Side-chain swaps in a minibinder against a DUF488 domain-containing protein

The target was a DUF488 domain-containing protein from unclassified Candidatus Gracilibacteria.

Target sequence: MKVIYSIGHSTRTIQEFLFELNSVEFAYLIDVRSSPYSRFVPQYNKNRLQELFGSKYIFMGESLGGLDDEISYEKFMFGVDKLTALAKDYTVVFFCSEKDYKKCHRFYKITPELEIRGFKVIHL

Starting 68-residue binder: QQPPAKKRSKAKQIFLRLLDLLIKNKGDGIDISILANMTLEEFEEIVSKNPDADDEELIKLAKKKKKQ

The two are predicted to dock like this:
Amino acid sequence: MKVIYSIGHSTRTIQEFLFELNSVEFAYLIDVRSSPYSRFVPQYNKNRLQELFGSKYIFMGESLGGLDDEISYEKFMFGVDKLTALAKDYTVVFFCSEKDYKKCHRFYKITPELEIRGFKVIHL
Amino acid sequence: QQPPAKKRSKAKQIFLRLLDLLIKNKGDGIDISILANMTLEEFEEIVSKNPDADDEELIKLAKKKKKQ
């Protein structure tokens, strides 16, 4: 059974986030936030994460984001197709802002579809 | 019965095929990242503007569009 990991960044420092994230040896970090920019947690802005993680950082918020109904079923499924294509051969971690996975779309929207496709999802 | 969105479906199929080829051929991690970071809309634009492009050319165009 293939495993996919998820994590939430909350307001933590980058160091605190990395401590938990590095409990997993991952190839790709997948950002599923609808908005990857915030003046409240600028350490998690897309530009900063691209600098830190380089080619390991992938933004998929346009298809897998949790905000609003603009994301069609077809677009959402395309995002899941991309995520699972990577996850078949690589260890991936997808993340949003909310630390409590039960309150985040990664749990109530994305995870059910990954499980249907045969992946076990571990929420860090 | 609603008619299918044939152009979007074709671009989606091409995208996923290219991504799978890069992954299975142990392609450059930068190439995988570039394609994986691309939206379907961005890729549809590339395909629509380059209807005769082969797989190698589409990958080059994707890299050019995402180049910084």
């Amino acid at each position: 059974m293939k495993v996919i990991y998820s994590i939430g960044h909350s307001t933590r420092t980058i160091q605190e986030f990395l401590f938990e994230l590095n409990s997993v040896e991952f190839a790709y970090l997948i950002d599923v936030r609808s908005s990857p920019y915030s003046r409240f947690v600028p350490q998690y802005n897309k530009n900063r994460l691209q600098e830190l993680f380089g080619s390991k950082y992938i933004f998929m918020g346009e298809s897998l984001g949790g905000l609003d109904d603009e994301i069609s079923y077809e677009k959402f499924m395309f995002g899941v197709d991309k995520l699972t294509a990577l996850a078949k051969d690589y260890t991936v971690v997808f993340f949003c802002s909310e630390k409590d996975y039960k309150k985040c779309h990664r749990f109530y929207k994305i995870t059910p579809e990954l499980e249907i496709r045969g992946f076990k999802v571990i929420h860090l | 019965q609603q008619p299918p969105a044939k152009k979007r479906s074709k671009a989606k199929q091409i995208f996923l095929r290219l991504l799978d080829l890069l992954i299975k051929n142990k392609g450059d991690g930068i190439d995988i990242s570039i394609l994986a970071n691309m939206t379907l809309e961005e890729f549809e634009e590339i395909v629509s503007k380059n209807p005769d492009a082969d797989d190698e050319e589409l990958i080059k165009l994707a890299k050019k569009k995402k180049k910084q």

All structures and binding outcomes described here were predicted by computation, not measured.

1. The modeled complex suggested that p.Ile32Val/p.Ser33Glu loosened binding relative to the starting binder, the first reference. In binder helix 2, Ile32 had reached target Tyr28 and Tyr90, whereas the shorter valine met only Tyr28. Glu33 remained against target Ser55 but lacked the serine's hydrogen bond to its backbone. Either loss could have contributed.

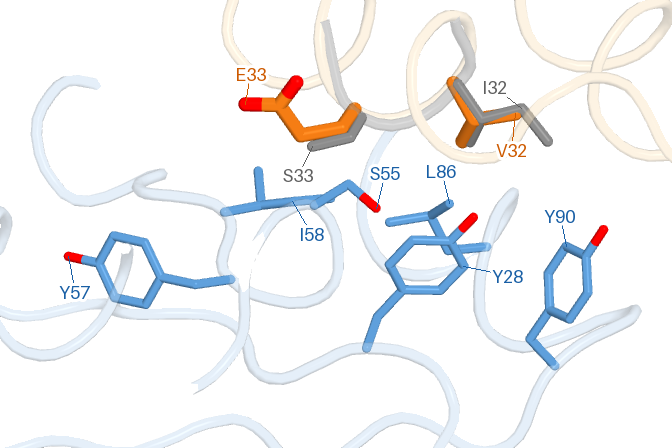
Binder swaps p.Ile32Val/p.Ser33Glu near target Tyr28, Ser55 and Tyr90, with old side chains gray, new ones orange and target residues blue. Only one of the repeated predictions is pictured each time, with dashes for its possible hydrogen bonds; the discussion ignores those that don't recur across predictions.

2. With p.Glu41Tyr, binding was likely to be poorer. Glu41, in binder helix 3, had formed a salt bridge with target Lys75 while lying near the like-charged target Glu62. Tyrosine made no stable contact, suggesting that the attraction had outweighed the repulsion.

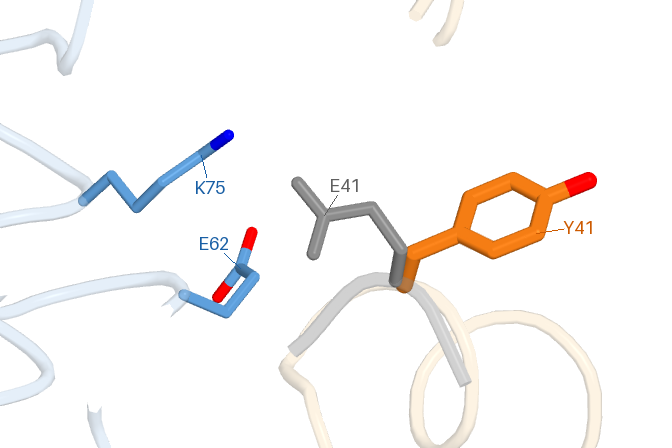
Binder swap p.Glu41Tyr with target Glu62 and Lys75.

3. In this binder, p.Leu40Ile/p.Glu41Met reduced predicted binding. Isoleucine preserved the leucine's contact with target Phe78, but uncharged methionine could not replace the salt bridge to target Lys75, again the likelier cause.

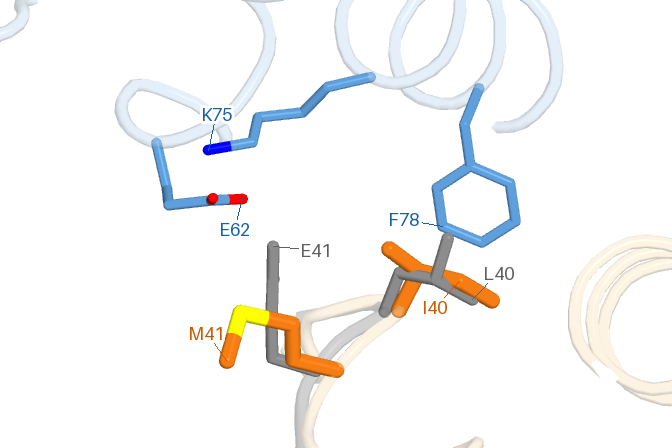
Binder swaps p.Leu40Ile/p.Glu41Met with target Glu62, Lys75 and Phe78.

4. The binder bearing p.Ile23Leu/p.Gly29Ala/p.Ser33Glu/p.Leu40Val was predicted to stick far less well than the reference. It could not be placed reliably on the target, so no single swap could be blamed. In the reference, helix 1 residue Ile23 had nestled against target Ala85, Leu86, Asp89 and Tyr90, a patch that may be sensitive to side-chain shape.

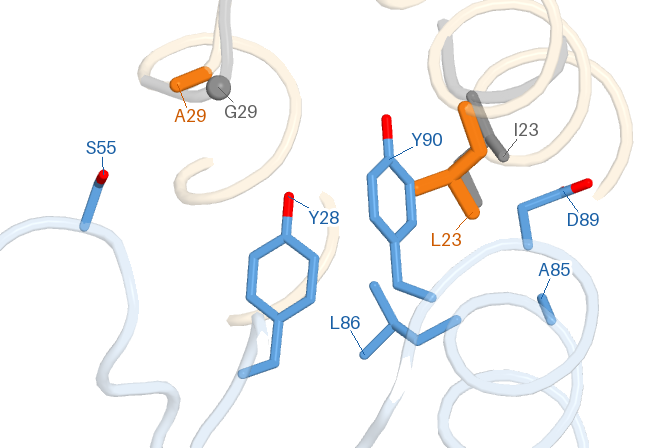
Binder swaps p.Ile23Leu/p.Gly29Ala with target Tyr28, Ser55, Ala85, Leu86, Asp89 and Tyr90.

5. Modeling suggested that p.Arg8Phe/p.Lys12Arg/p.Ile14Thr/p.Gly29Pro tightened binding, and this candidate became the reference. Binder loop residue Phe8 still touched target Glu74, without the arginine's salt bridge. Arg12, like the lysine, lay against target Phe78 and paired with target Asp81. Position 14 stayed off the interface, and position 29 only grazed it. The contacts did not explain the gain, although proline may have stiffened helix 2 near its start.

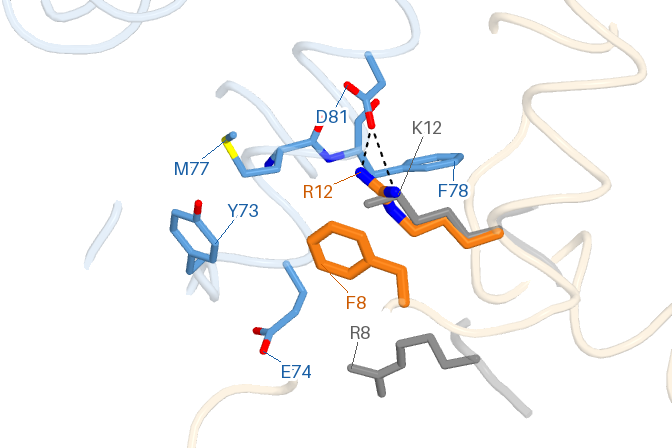
Binder swaps p.Arg8Phe/p.Lys12Arg with target Glu74, Phe78 and Asp81.

6. If p.Phe15Lys/p.Asn37Arg/p.Leu40Met/p.Glu41Phe was introduced, binding was likely to be much poorer. No dependable complex emerged. Binder Phe15 had rested on target Phe78 and Lys82, and binder Asn37 had hydrogen-bonded to the backbone of target Tyr57 and Phe59. The new positive charges may have been repelled by target Lys82 and Lys46, and the acid that paired with target Lys75 was also gone.

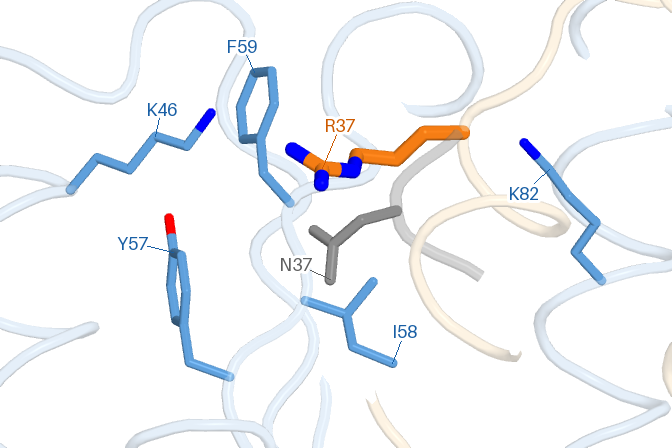
Binder swap p.Asn37Arg with target Lys46, Tyr57, Ile58, Phe59 and Lys82.

7. In this binder, p.Ala5Asn/p.Ala36Lys sharply reduced predicted binding, leaving its position on the target uncertain. Binder Ala5 had made no lasting contact, whereas Ala36 in helix 2 had sat against target Ile58 and hydrogen-bonded through its backbone to target Lys82. A long, positive side chain probably suited that close approach poorly.

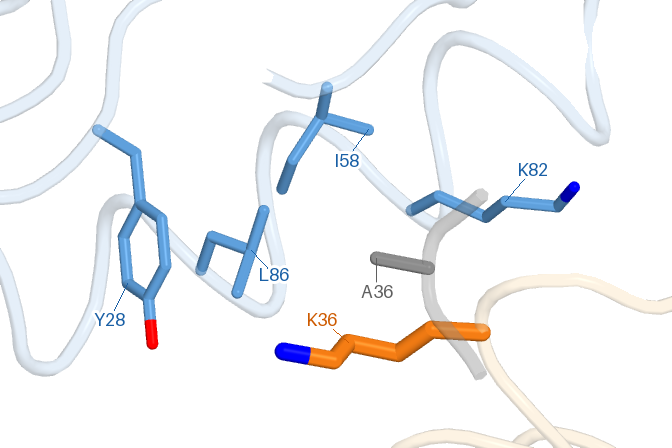
Binder swap p.Ala36Lys with target Tyr28, Ile58, Lys82 and Leu86.

8. The candidate bearing p.Phe8Tyr/p.Phe15Tyr/p.Ile23Val/p.Met38Val was expected to stick less well than the reference. Binder Tyr8 and Tyr15 added hydrogen bonds to target Asp81 and Lys82, respectively, but Arg12 lost its salt bridge to that aspartate. The smaller Val23 missed target Ala85, and loop residue Val38 lacked the methionine's backbone hydrogen bond to target Lys82. The new bonds apparently did not compensate.

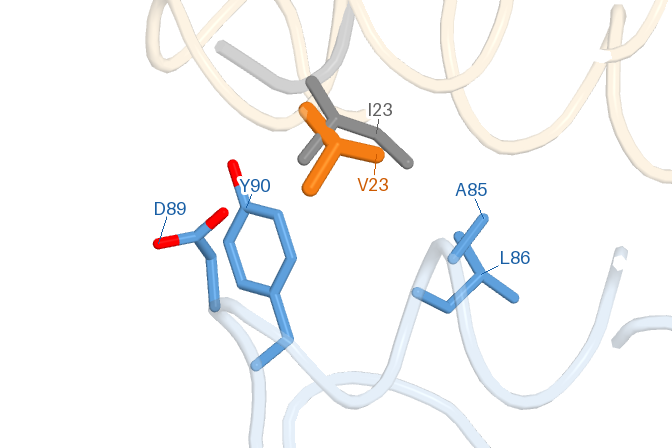
Binder swap p.Ile23Val with target Ala85, Leu86, Asp89 and Tyr90.

9. The modeled complex suggested that p.Pro4Ile/p.Lys24Arg/p.Ile30Met/p.Ile32Met loosened binding. Binder Met30 and Met32 settled against target Ser55 and Tyr90, respectively, and position 4 stayed clear. However, Arg24 lost the lysine's salt bridge to target Asp89, while binder Leu16, Leu19 and Ile23 lost contact with target Phe78, Lys82 and Ala85, respectively. Helix 1 thus seemed less well seated.

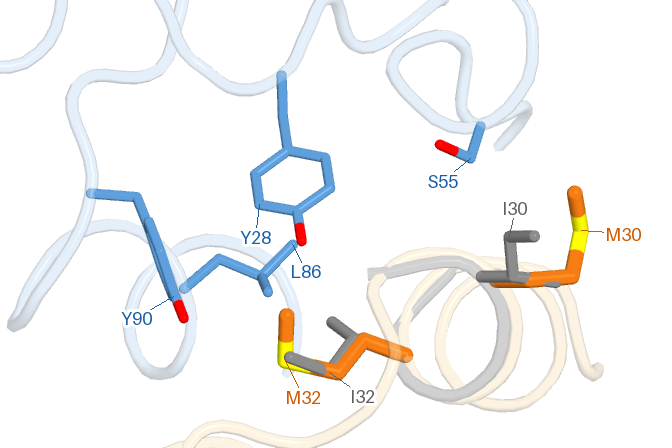
Binder swaps p.Ile30Met/p.Ile32Met with target Tyr28, Ser55, Leu86 and Tyr90.

10. With p.Leu16Arg/p.Ile23Tyr, binding was likely to be poorer. Binder Arg16 gave up the leucine's contacts with target Phe78 and Asp81 and, along with binder Arg12, approached the like-charged target Arg117. Tyr23 retained target Asp89 and Tyr90 but lost Ala85 and Leu86. Both swaps plausibly weakened the nonpolar face of helix 1.

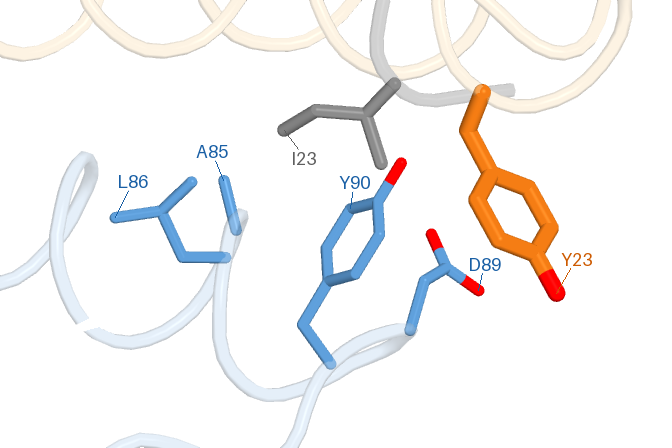
Binder swap p.Ile23Tyr with target Ala85, Leu86, Asp89 and Tyr90.

11. In this binder, p.Met38Arg/p.Thr39Val greatly reduced predicted binding, and no trustworthy arrangement was found. In the loop between binder helices 2 and 3, the Met38 backbone had hydrogen-bonded to target Lys82, while Thr39 had touched target Glu62. A positive charge near that lysine, or loss of the threonine hydroxyl, may have unsettled the loop.

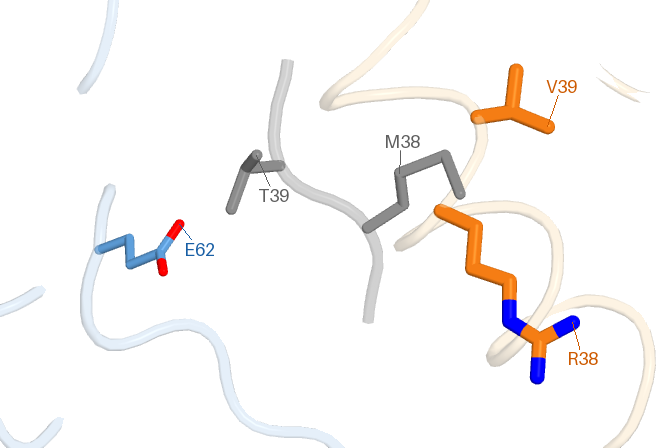
Binder swaps p.Met38Arg/p.Thr39Val with target Glu62.

12. The binder bearing p.Arg12Lys/p.Leu40Tyr was predicted to stick far less well than the reference. Lys12 kept the salt bridge to target Asp81, and both new residues still met target Phe78. Binder Leu19 lost target Lys82, which hardly explained so large a decline. Since the starting binder had tolerated Lys12, the bulky tyrosine was the likelier, though unproven, cause.

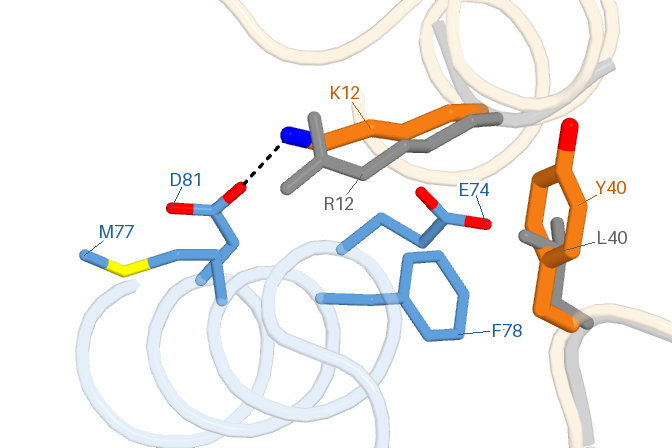
Binder swaps p.Arg12Lys/p.Leu40Tyr with target Glu74, Met77, Phe78 and Asp81.

13. Modeling suggested that p.Phe15Tyr/p.Ile32Leu/p.Ser33Thr/p.Glu41Ile loosened binding considerably. Binder Tyr15 and Thr33 preserved their predecessors' contacts, and Leu32 leaned on target Tyr28 and Leu86. Ile41, however, forfeited the salt bridge to target Lys75. Hydrogen bonds from binder Asn37 to the target Tyr57 backbone and from the binder Met38 backbone to target Lys82 also vanished, so these polar losses may have added up.

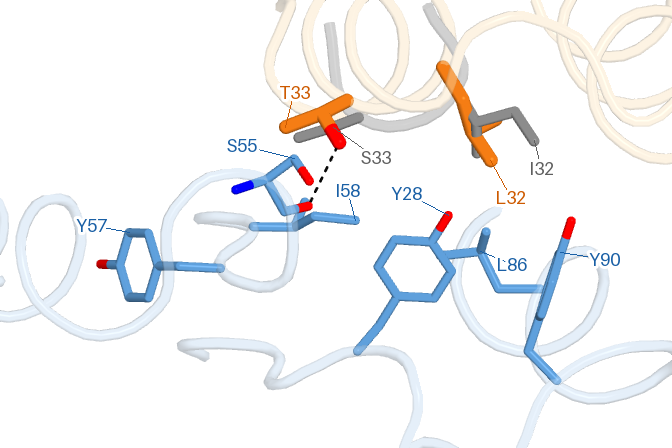
Binder swaps p.Ile32Leu/p.Ser33Thr with target Tyr28, Ser55, Leu86 and Tyr90.

14. If p.Asn37Glu was introduced, binding was likely to be better, and this candidate became the reference. At the end of binder helix 2, glutamate formed a new salt bridge with target Lys46, lay against target Ile58 and Phe59, and kept the hydrogen bond to the Phe59 backbone. The charge pairing apparently outweighed the lost hydrogen bonds from binder positions 37 and 33 to the backbone of target Tyr57 and Ser55, respectively.

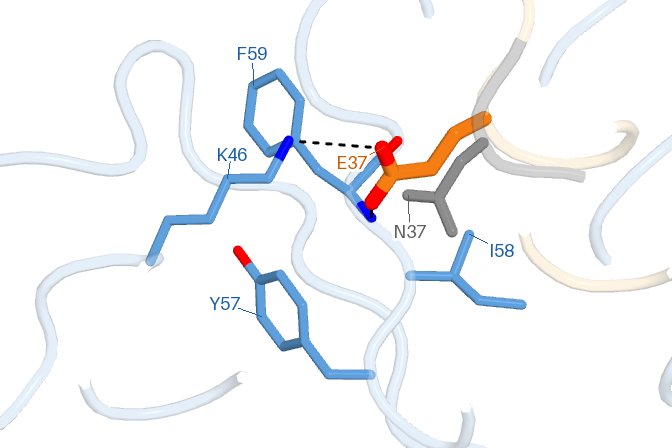
Binder swap p.Asn37Glu with target Lys46, Tyr57, Ile58 and Phe59.

15. In this binder, p.Ile23Val/p.Lys26Ile/p.Ile32Tyr/p.Met38Asp severely reduced predicted binding. The complex was too uncertain for contacts to be read. Binder Ile23 and Lys26 had bordered target Tyr90, and Ile32 had met target Tyr28. Reshaping these positions together may have spoiled the fit, although the new loop charge at binder position 38 could also have contributed.

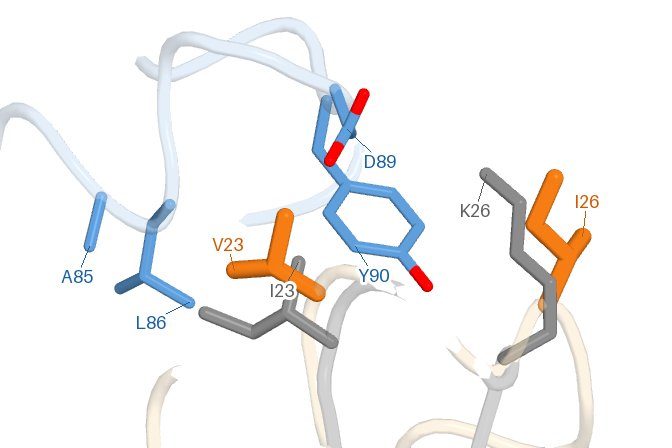
Binder swaps p.Ile23Val/p.Lys26Ile with target Ala85, Leu86, Asp89 and Tyr90.

16. The candidate bearing p.Leu16Phe/p.Ile30Glu was expected to stick better than the reference and replaced it. The larger Phe16 kept the leucine's contacts with target Phe78 and Asp81 and also reached target Lys82. Glu30, like the isoleucine, only brushed target Ser55. Binder Ile32 regained target Tyr90, and Ser33 hydrogen-bonded to the backbone of target Ser55 and Tyr57. Broader coverage by the ring was a plausible cause, but neither swap was tested alone.

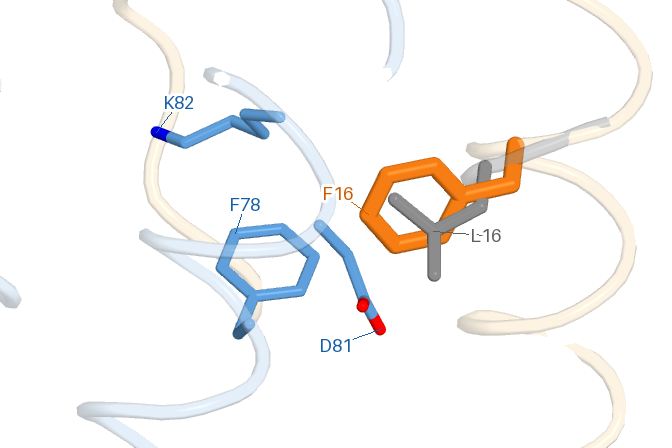
Binder swap p.Leu16Phe with target Phe78, Asp81 and Lys82.

Candidate 16 was the best overall, with a confidently modeled interface and far better predicted binding than the starting binder. It carried p.Arg8Phe/p.Lys12Arg/p.Ile14Thr/p.Leu16Phe/p.Gly29Pro/p.Ile30Glu/p.Asn37Glu.

Final binder: QQPPAKKFSKARQTFFRLLDLLIKNKGDPEDISILAEMTLEEFEEIVSKNPDADDEELIKLAKKKKKQ

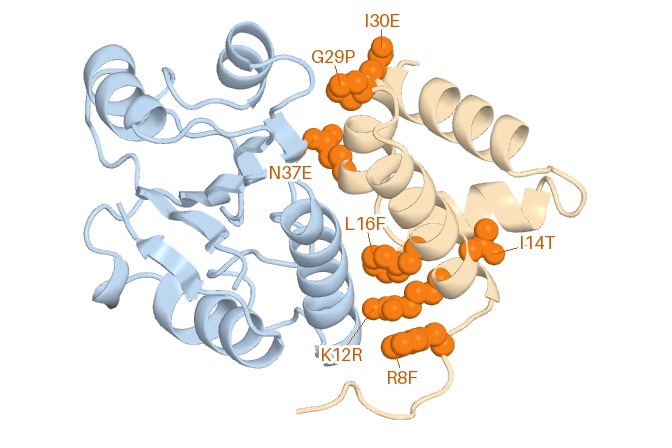
The whole final complex, with the target pale blue, the binder pale orange and side chains that differ from the start as orange spheres.

The predictions favored a nonpolar binder face along the target helix running from Phe78 to Leu86. Binder Phe15, Phe16, Leu19 and Leu40 covered target Phe78 and Lys82, with Arg12 pairing with target Asp81. Isoleucine was preferred at binder positions 23 and 32, against target Ala85, Leu86, Tyr90 and Tyr28. Along the target's Ser55 to Phe59 segment, the models favored a hydrogen-bonding Ser33, a small Ala36 and an acidic residue 37 facing target Lys46. The backbone of binder residues 36 and 38 engaged target Lys82. Binder Glu41 also appeared worth keeping, since every candidate lacking it fared worse, although its salt bridge to target Lys75 was not among the final contacts.

The predictions disfavored positive side chains at binder positions 15, 16 and 36 to 38, replacements for Ile23, and a bulky aromatic at position 40. These cautions were tentative, because each came from swaps made in combination.